Mutational analysis of a minibinder against an acetolactate synthase small subunit

Target, acetolactate synthase small subunit from Bacillota: MKHLHVLTVLVENNAGVLSRVAGLFARRAYNIDSLSVGETEDPAKSRMTIATHADDATLTQIKHQLAKLNEVLEIAELNKENAALREHVLIKVAAKERSAVMEICDIFRARIVDISRETLTAELTGGPSKINAFIDQLEQHEIKDLVRTGLTGLPRG

Starting binder, 92 residues: GDEAEEIESLLRRVEEALRRGESADDVLAEARRKAARSGSRRFSAFLAFAEFALLQSARRPSDTLPSLHASFSDGRTISLSLSFSRRRRRRQ

Here is the predicted structure of the unmutated complex.
């Protein structure tokens, strides 16, 4: 049975490692829901956060295959209990019911970053359930465009 | 700077091509030429990321859409993110 899994992968900071991860996922037909990658406080190292829906056997294979790459330094699985997990979204919504959209944004503590005659654009950062609920509430008002970063995270403690 | 603006422009063009189901070959060829000319780590990272996005997008159902994002900080390597979400279709 497939479940959402989030992996954090610390790697050497070079373009070759991302290409090798891409090749591995392509050869093994592993799909991702999201990937984020960026430099850490050590500029020689980058951290990837990979979200994927997989069964336990497939997740184990993913972890084993990633660990074989010379550039992979650490792998850990993150969840709501052991990590801070966050996603950022930008969402453009039709402004026909401007006050109602603004009220939803206020309730979720989303920031309105652009206003035009026809649209409002809001940003929100939060955990997966908050982001999904925010989007669900705004679907009533005709979403014109949506950009999501996908999850990023760090272990707690 | 100018490099960050170029990368953001290329990233948007890749995203648009993938969301429309169009080829990103011209955009990637441009990115490859710029990466080779500059030797820039940020261009090289972007190129690898865009190729990853292409590979993942090609394997997804037609009802999913990629979102690509780049963030730049003072003199540091860019942060890059890719996500897929379901497209909502009610009027066909």
């Amino acid at each position: 049975m497939k479940h959402l899994h989030v992996l954090t992968v610390l790697v050497e900071n070079n373009a070759g490692v991302l290409s090798r991860v891409a090749g591995l996922f392509a050869r093994r037909a592993y799909n991702i829901d999201s990937l984020s990658v960026g430099e850490t406080e050590d500029p020689a190292k980058s951290r990837m956060t990979i979200a994927t829906h997989a069964d336990d056997a497939t997740l184990t294979q993913i972890k084993h295959q990633l660990a074989k790459l010379n550039e992979v330094l650490e792998i850990a699985e993150l969840n709501k209990e052991n990590a801070a997990l966050r996603e950022h979204v930008l969402i453009k919504v039709a402004a026909k019911e401007r006050s109602a959209v603004m009220e939803i944004c206020d309730i979720f503590r989303a920031r309105i970053v652009d206003i035009s005659r026809e649209t409002l654009t809001a940003e929100l950062t939060g955990g997966p359930s908050k982001i999904n609920a925010f989007i669900d509430q705004l679907e009533q008002h005709e979403i014109k465009d949506l950009v999501r970063t996908g999850l990023t995270g760090l272990p707690r403690g | 700077g100018d490099e960050a603006e170029e990368i953001e422009s290329l990233l948007r063009r890749v995203e648009e091509a993938l969301r429309r189901g169009e080829s990103a070959d011209d955009v990637l060829a441009e990115a490859r030429r710029k990466a080779a000319r500059s030797g820039s780590r940020r261009f090289s990272a972007f190129l690898a990321f865009a190729e990853f996005a292409l590979l993942q997008s090609a394997r997804r159902p037609s009802d999913t859409l990629p979102s690509l994002h780049a963030s730049f900080s003072d003199g540091r390597t860019i942060s890059l993110s890719l996500s897929f979400s379901r497209r909502r279709r009610r009027r066909q």

The site comprised a largely nonpolar target helix (Leu18 to Ala26), a loop (Ala29 to Ile32), a strand (Asp33 to Glu39), and a second region from Asp136 to Gly150. The starting binder laid its third helix against the target helix and loop, while its second strand paired with the backbone of target Asp33, Leu35 and Val37. Its first strand and tail reached the second region.

All structures and binding outcomes described here were computed, and none was measured. Each design was made from, and compared with, the best sequence up to that point, termed the template.

(1) The mutation p.Ala48Thr altered a third-helix residue that rested against target Leu18. In comparison to the template, this binder showed a large loss of predicted affinity. Thr48 touched target Leu18 and Ser19, while binder Thr77 lost its packing with target Glu39. A branched, polar side chain probably fitted poorly where the two helices approached closely. The template was retained.

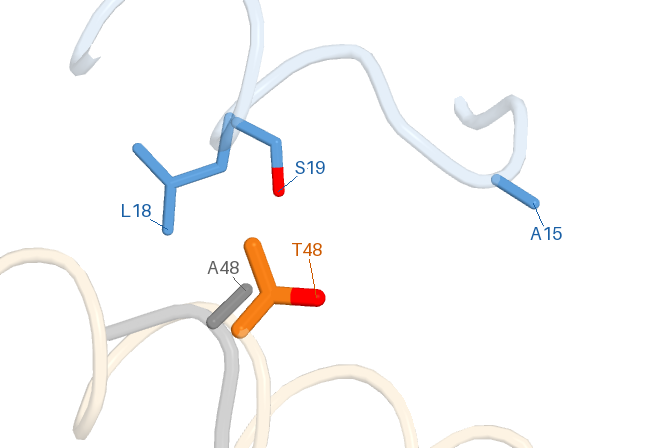
The p.Ala48Thr site with target Ala15, Leu18 and Ser19; in the close-ups, the old side chain is gray, the new one orange and target residues blue. Only one of the repeated predictions is pictured each time, with dashes for its possible hydrogen bonds; the text counts only contacts that most of the models share.

(2) In the second strand, p.Leu82Met replaced a residue that made a backbone hydrogen bond with target Leu35. The variant was predicted to bind more strongly. Met82 kept the bond and added packing against target Ile32 and Leu35, and binder Phe52 and Leu55 now reached target Phe25 and Ala26, respectively. The longer, flexible side chain probably filled this nonpolar patch better. This design became the template.

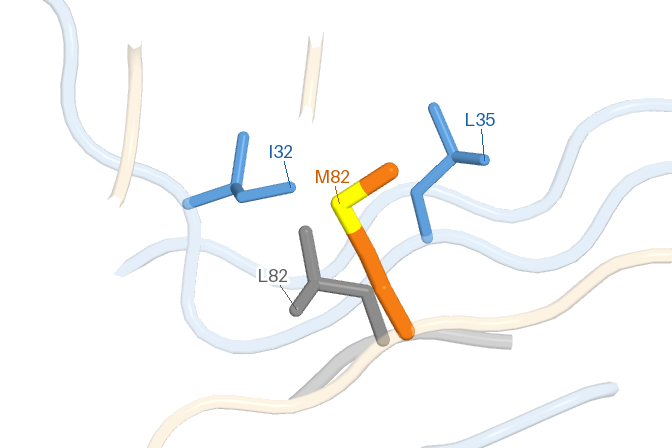
The p.Leu82Met site with target Ile32 and Leu35.

(3) Two loop mutations, p.Arg60Lys and p.Arg88Tyr, were combined. Arg60 had touched target Asn31 and hydrogen-bonded to the Ile32 backbone, and Arg88 had formed a salt bridge with target Glu139. Given both mutations, the binder was expected to bind the target better. Lys60 kept the backbone bond, Tyr88 lay against target Glu139 and Ile143, and binder Leu65 met target Leu146. Aromatic packing may have outweighed an exposed salt bridge, although neither mutation was tested alone. Both were carried forward.

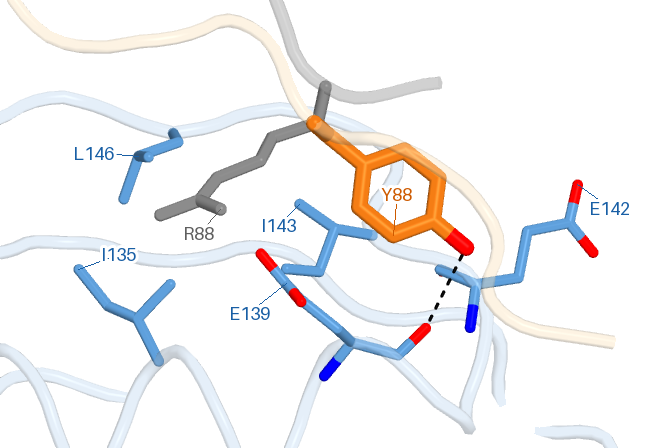
The p.Arg88Tyr site with target Ile135, Glu139, Glu142, Ile143 and Leu146.

(4) The pair p.Ser44Ile and p.Ile78Leu changed a third-helix residue that grazed target Ala15 and a strand residue at the fringe of target Val37 to Glu39. In silico, the pair left affinity essentially unaltered. Ile44 packed against target Ala15, whereas Leu78 stayed peripheral. The added contact was perhaps too exposed to matter, and neither mutation was kept.

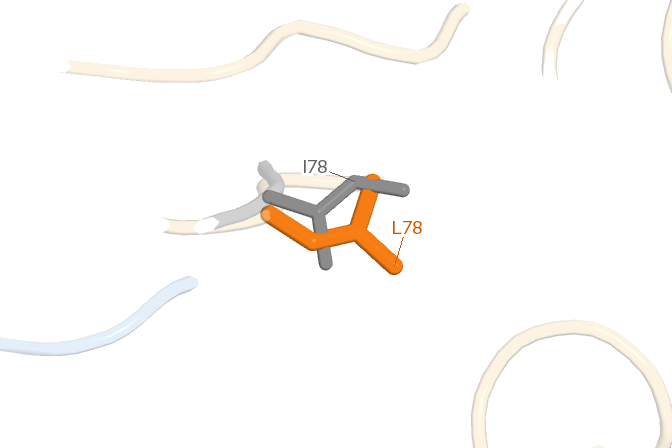
The p.Ile78Leu site, with no target residue close enough to be drawn.

(5) The mutation p.Phe49Met removed a third-helix ring that contacted target Leu35. Predicted binding deteriorated versus the template. Met49 touched both Leu18 and Leu35 of the target, but binder Phe52 lost contact with target Leu18 and Val21. The rigid ring may have helped to position its aromatic neighbour. Phe49 was retained.

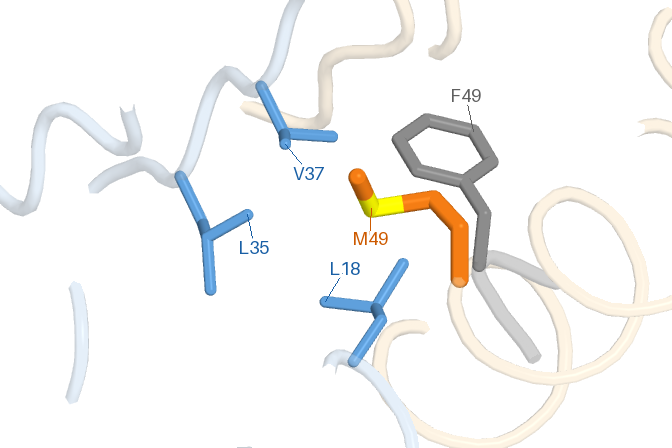
The p.Phe49Met site with target Leu18, Leu35 and Val37.

(6) This design combined p.Gln56Glu and p.Tyr88Leu. Gln56, in the third helix, had hydrogen-bonded to the backbone of target Tyr30 and Ile32, and Tyr88 had covered target Glu139 and Ile143. The variant behaved as a compromised binder in the prediction. Glu56 lost the Tyr30 bond, while Leu88 kept the tyrosine's contacts and added target Leu146. Glutamate cannot ordinarily donate a hydrogen bond to a backbone carbonyl, a plausible cause, though the two effects were not separated. Both mutations were discarded.

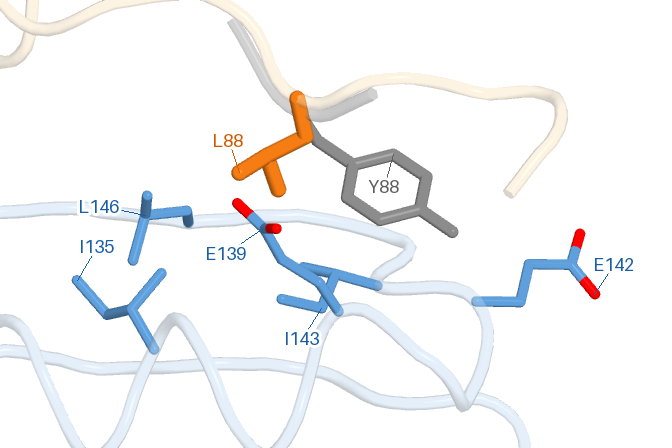
The p.Tyr88Leu site with target Ile135, Glu139, Glu142, Ile143 and Leu146.

(7) Here p.Ile78Leu was introduced alone, at the strand position only marginally in contact with target Val37 to Glu39. Relative to the template, the binder showed no appreciable change in computed affinity. Leu78 was just as peripheral, suggesting that the exact shape of this side chain mattered little. The template stood.

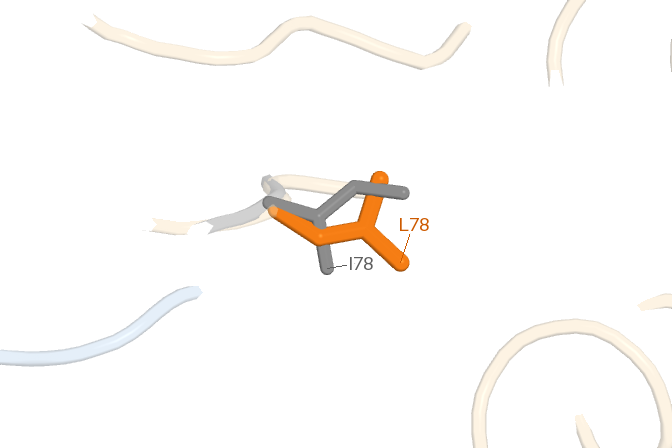
The p.Ile78Leu site, where no target residue lies near enough to be shown.

(8) The mutations p.Arg59Met and p.Tyr88Trp were paired. Arg59, in the third helix, had hydrogen-bonded to target Ala29 and Asn31, and Tyr88 had lain against target Glu139 and Ile143. The variant was predicted to bind about as strongly as the template. Met59 kept only packing against target Ala29, binder Lys60 took up a bond to target Asn31, and Trp88 extended to target Leu146. These changes were either minor or mutually offsetting, and neither mutation was adopted.

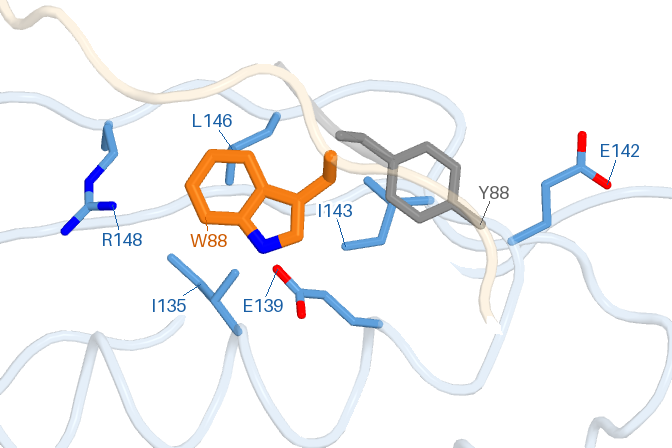
The p.Tyr88Trp site with target Ile135, Glu139, Glu142, Ile143, Leu146 and Arg148.

(9) The charge reversal p.Lys60Glu affected the loop residue that hydrogen-bonded to the backbone of target Ile32. With this mutation, the binder was expected to bind the target far worse. Glu60 made only glancing contact, and binder Gln56 lost its bond to target Tyr30. Unlike arginine or lysine, glutamate offered no donor to the backbone, and it may also have been repelled by nearby target Asp33. Lys60 was retained.

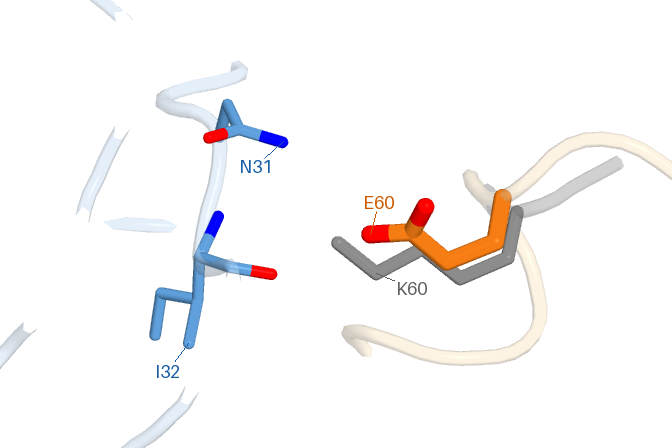
The p.Lys60Glu site with target Asn31 and Ile32.

(10) Two second-strand mutations, p.Ile78Met and p.Met82Gln, replaced the peripheral Ile78 and the methionine that packed against target Ile32 and Leu35. In silico, they lowered affinity sharply. Met78 gained backbone hydrogen bonding with target Glu39, whereas Gln82 preserved strand pairing but lost its side-chain packing. A polar amide in the nonpolar patch was the likelier cause, although it was not isolated. The design was set aside.

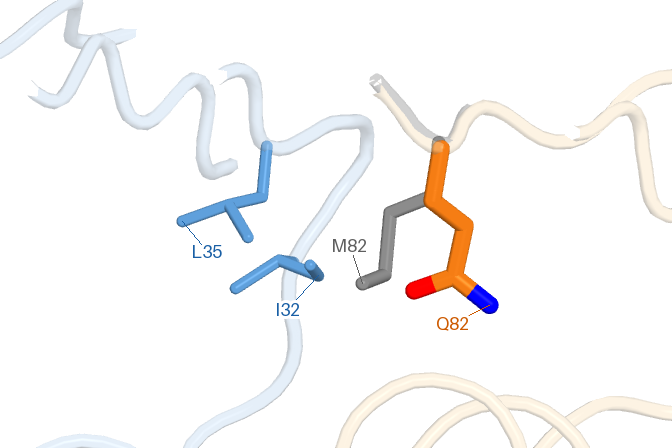
The p.Met82Gln site with target Ile32 and Leu35.

(11) This design carried p.Glu15Gln and p.Ser79Phe. Glu15, in the first helix, had no stable target contact, and Ser79, in the second strand, only brushed target Val37 and Gly38. Predicted binding improved over the template. Phe79 lay across target Ser36 and Val37, Gln15 grazed target Val147, and binder Tyr88 gained a bond to the backbone of target Lys144. The ring may have helped by covering the target strand, as may the removal of a negative charge near target Asp145. Both mutations entered the template.

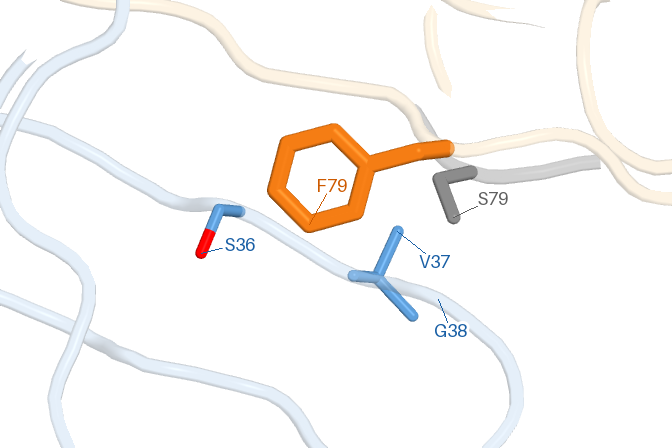
The p.Ser79Phe site with target Ser36, Val37 and Gly38.

(12) The mutations p.Thr77Arg and p.Leu80Met both lay in the second strand, where Thr77 scarcely reached target Glu39 and Leu80 paired with the backbone of target Val37. In the model, the variant behaved as a binder equivalent to the template. Arg77 touched target Glu39 without forming a salt bridge, and Met80 added packing against target Val37. These extra contacts apparently contributed little, and the template was unchanged.

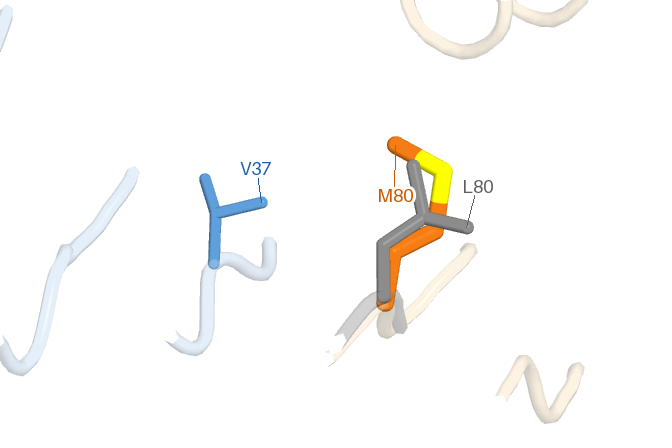
The p.Leu80Met site with target Val37.

(13) Further along that strand, p.Ser85Phe enlarged a residue that touched target Arg148. Compared with the template, this binder showed a loss of predicted affinity. Phe85 contacted target Leu146 as well as Arg148, but binder Tyr88 lost its bond to target Lys144. The bulky ring may have displaced the adjoining tail of the binder. Ser85 was kept.

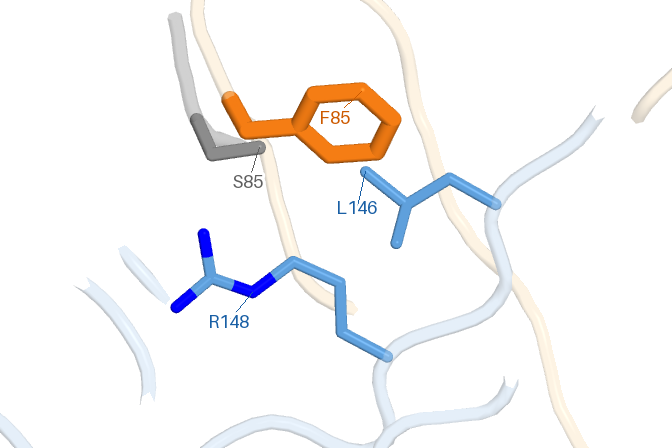
The p.Ser85Phe site with target Leu146 and Arg148.

(14) The next pair was p.Arg19Glu and p.Gln56Ser. Binder Arg19, in the first helix, had formed a salt bridge with target Asp145 and a bond to the Leu146 backbone, while Gln56 had engaged target Tyr30 to Ile32. The variant was predicted to bind much less strongly. Glu19 placed a like charge beside target Asp145, and Ser56 hardly reached target Ile32. Repulsion and lost backbone bonds could both have contributed, in unknown proportions. Neither mutation was kept.

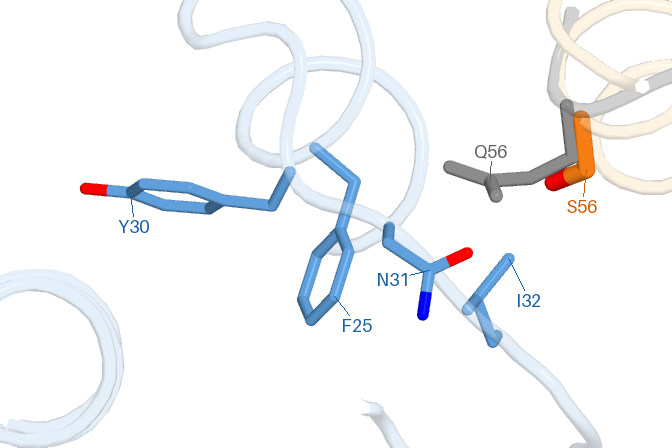
The p.Gln56Ser site with target Phe25, Tyr30, Asn31 and Ile32.

(15) Here p.Ala45Lys, at a third-helix position just within reach of target Leu18, accompanied p.Leu80Met, at the residue paired with target Val37. Given these mutations, the binder was expected to bind the target much as before. Lys45 hydrogen-bonded to target Asn13 and touched Ala15, and Met80 again packed against target Val37. As in design 4, new contacts around target Ala15 seemed to be worth little. The template was retained.

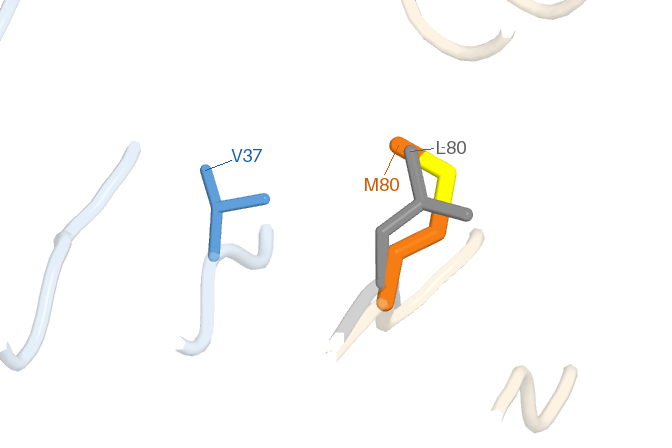
The p.Leu80Met site beside target Val37.

(16) The mutations p.Phe52Leu and p.Phe84Ala removed two aromatic rings. Phe52, in the third helix, had contacted target Leu18, Val21, Ala22, Phe25, Ile32 and Leu35, and Phe84, in the second strand, had rested on target Ile32. In silico, affinity fell steeply. Leu52 reached only target Ala22 and Ile32, and Ala84 kept only its backbone bond with target Asp33. The nonpolar centre of the interface was probably left underfilled, though the cost could not be assigned to either ring. Both phenylalanines stayed.

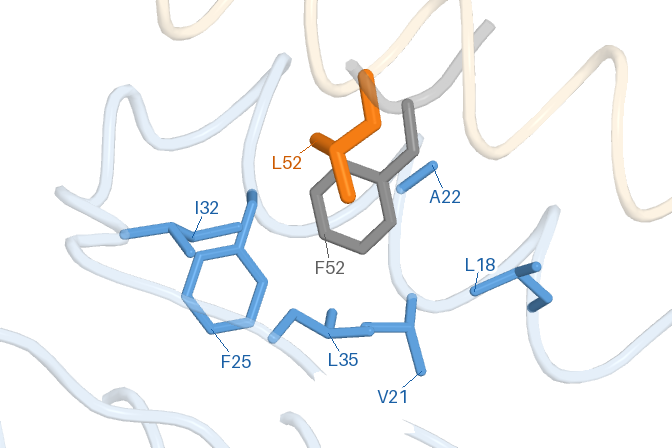
The p.Phe52Leu site with target Leu18, Val21, Ala22, Phe25, Ile32 and Leu35.

(17) This design combined p.Phe84Met, at the ring resting on target Ile32, with p.Arg91Lys, at a tail residue hydrogen-bonded to the backbone of target Gln140. Modelled binding deteriorated versus the template. Met84 kept its strand pairing but no longer packed against target Ile32, and Lys91 made no lasting contact. Either loss might have accounted for the result, and both mutations were dropped.

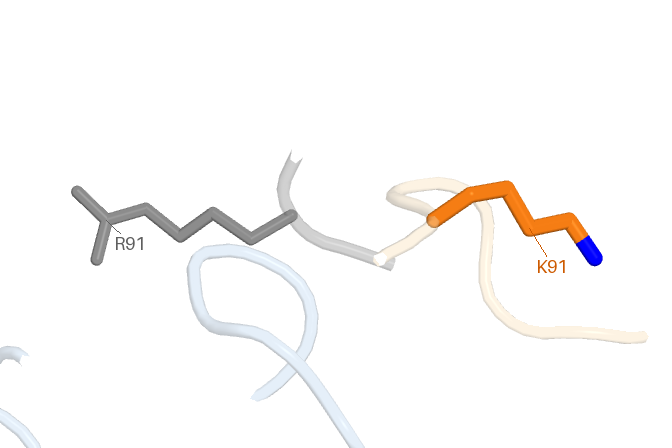
The p.Arg91Lys site, with the old binder laid onto the new pose and no target residue close enough to be drawn.

(18) The pair p.Leu55Ala and p.Leu80Gln replaced a third-helix leucine that touched target Ala26 and the strand leucine paired with target Val37. The variant behaved as a weaker binder in the prediction. Ala55 lost contact with the target, and although Gln80 kept its backbone bond, binder Phe79 no longer packed against target Val37. Reduced nonpolar coverage at either position could have been responsible. The template was retained.

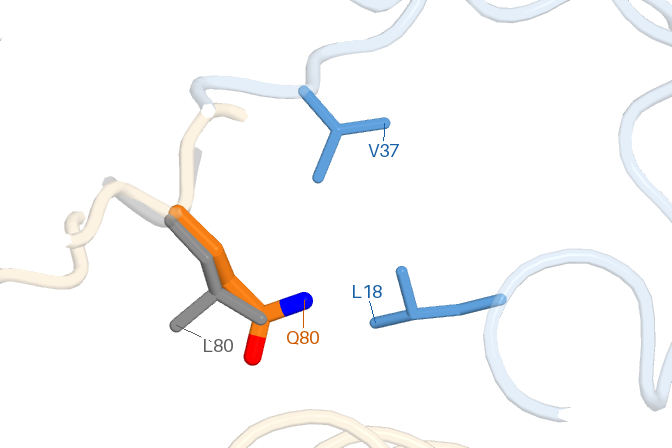
The p.Leu80Gln site with target Leu18 and Val37.

The best sequence overall was design 11, which carried p.Glu15Gln, p.Arg60Lys, p.Ser79Phe, p.Leu82Met and p.Arg88Tyr. It was predicted to bind far better than the starting binder, and its interface was modelled with confidence.

Final binder: GDEAEEIESLLRRVQEALRRGESADDVLAEARRKAARSGSRRFSAFLAFAEFALLQSARKPSDTLPSLHASFSDGRTIFLSMSFSRRYRRRQ

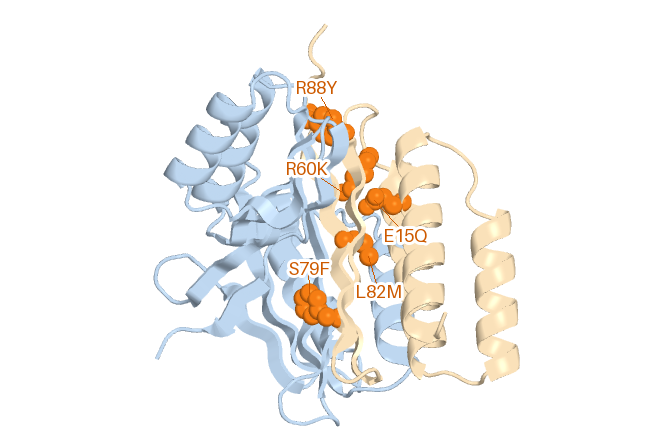
The whole final complex, with the target pale blue, the binder pale orange and the side chains that differ from the start as orange spheres.

Taken together, the predictions favored a binder that paired with the target strand through positions 80, 82 and 84 and filled the adjacent nonpolar patch around target Leu18, Ile32 and Leu35. Single mutations supported methionine at binder position 82, phenylalanine at 49 and a small alanine at 48. Paired mutations were consistent with a need for aromatic rings at 52 and 84, nonpolar side chains at 55 and 80, and rings at 79 and 88 to cover target Val37 and Ile143, respectively.

Around this centre, the predictions favored hydrogen-bond donors long enough to reach the target backbone, namely binder Gln56 and Lys60 at the Tyr30 to Ile32 loop and possibly Arg91 at Gln140, along with a positive Arg19 facing target Asp145. The features to avoid were acidic residues at binder positions 19, 56 and 60, polar or shortened side chains in the nonpolar patch, and added bulk at 48 or 85, with the evidence firmest for 48, 60 and 85, which were each tested alone. Extra contacts from the peripheral positions 44, 45 and 77 brought no evident gain in predicted affinity.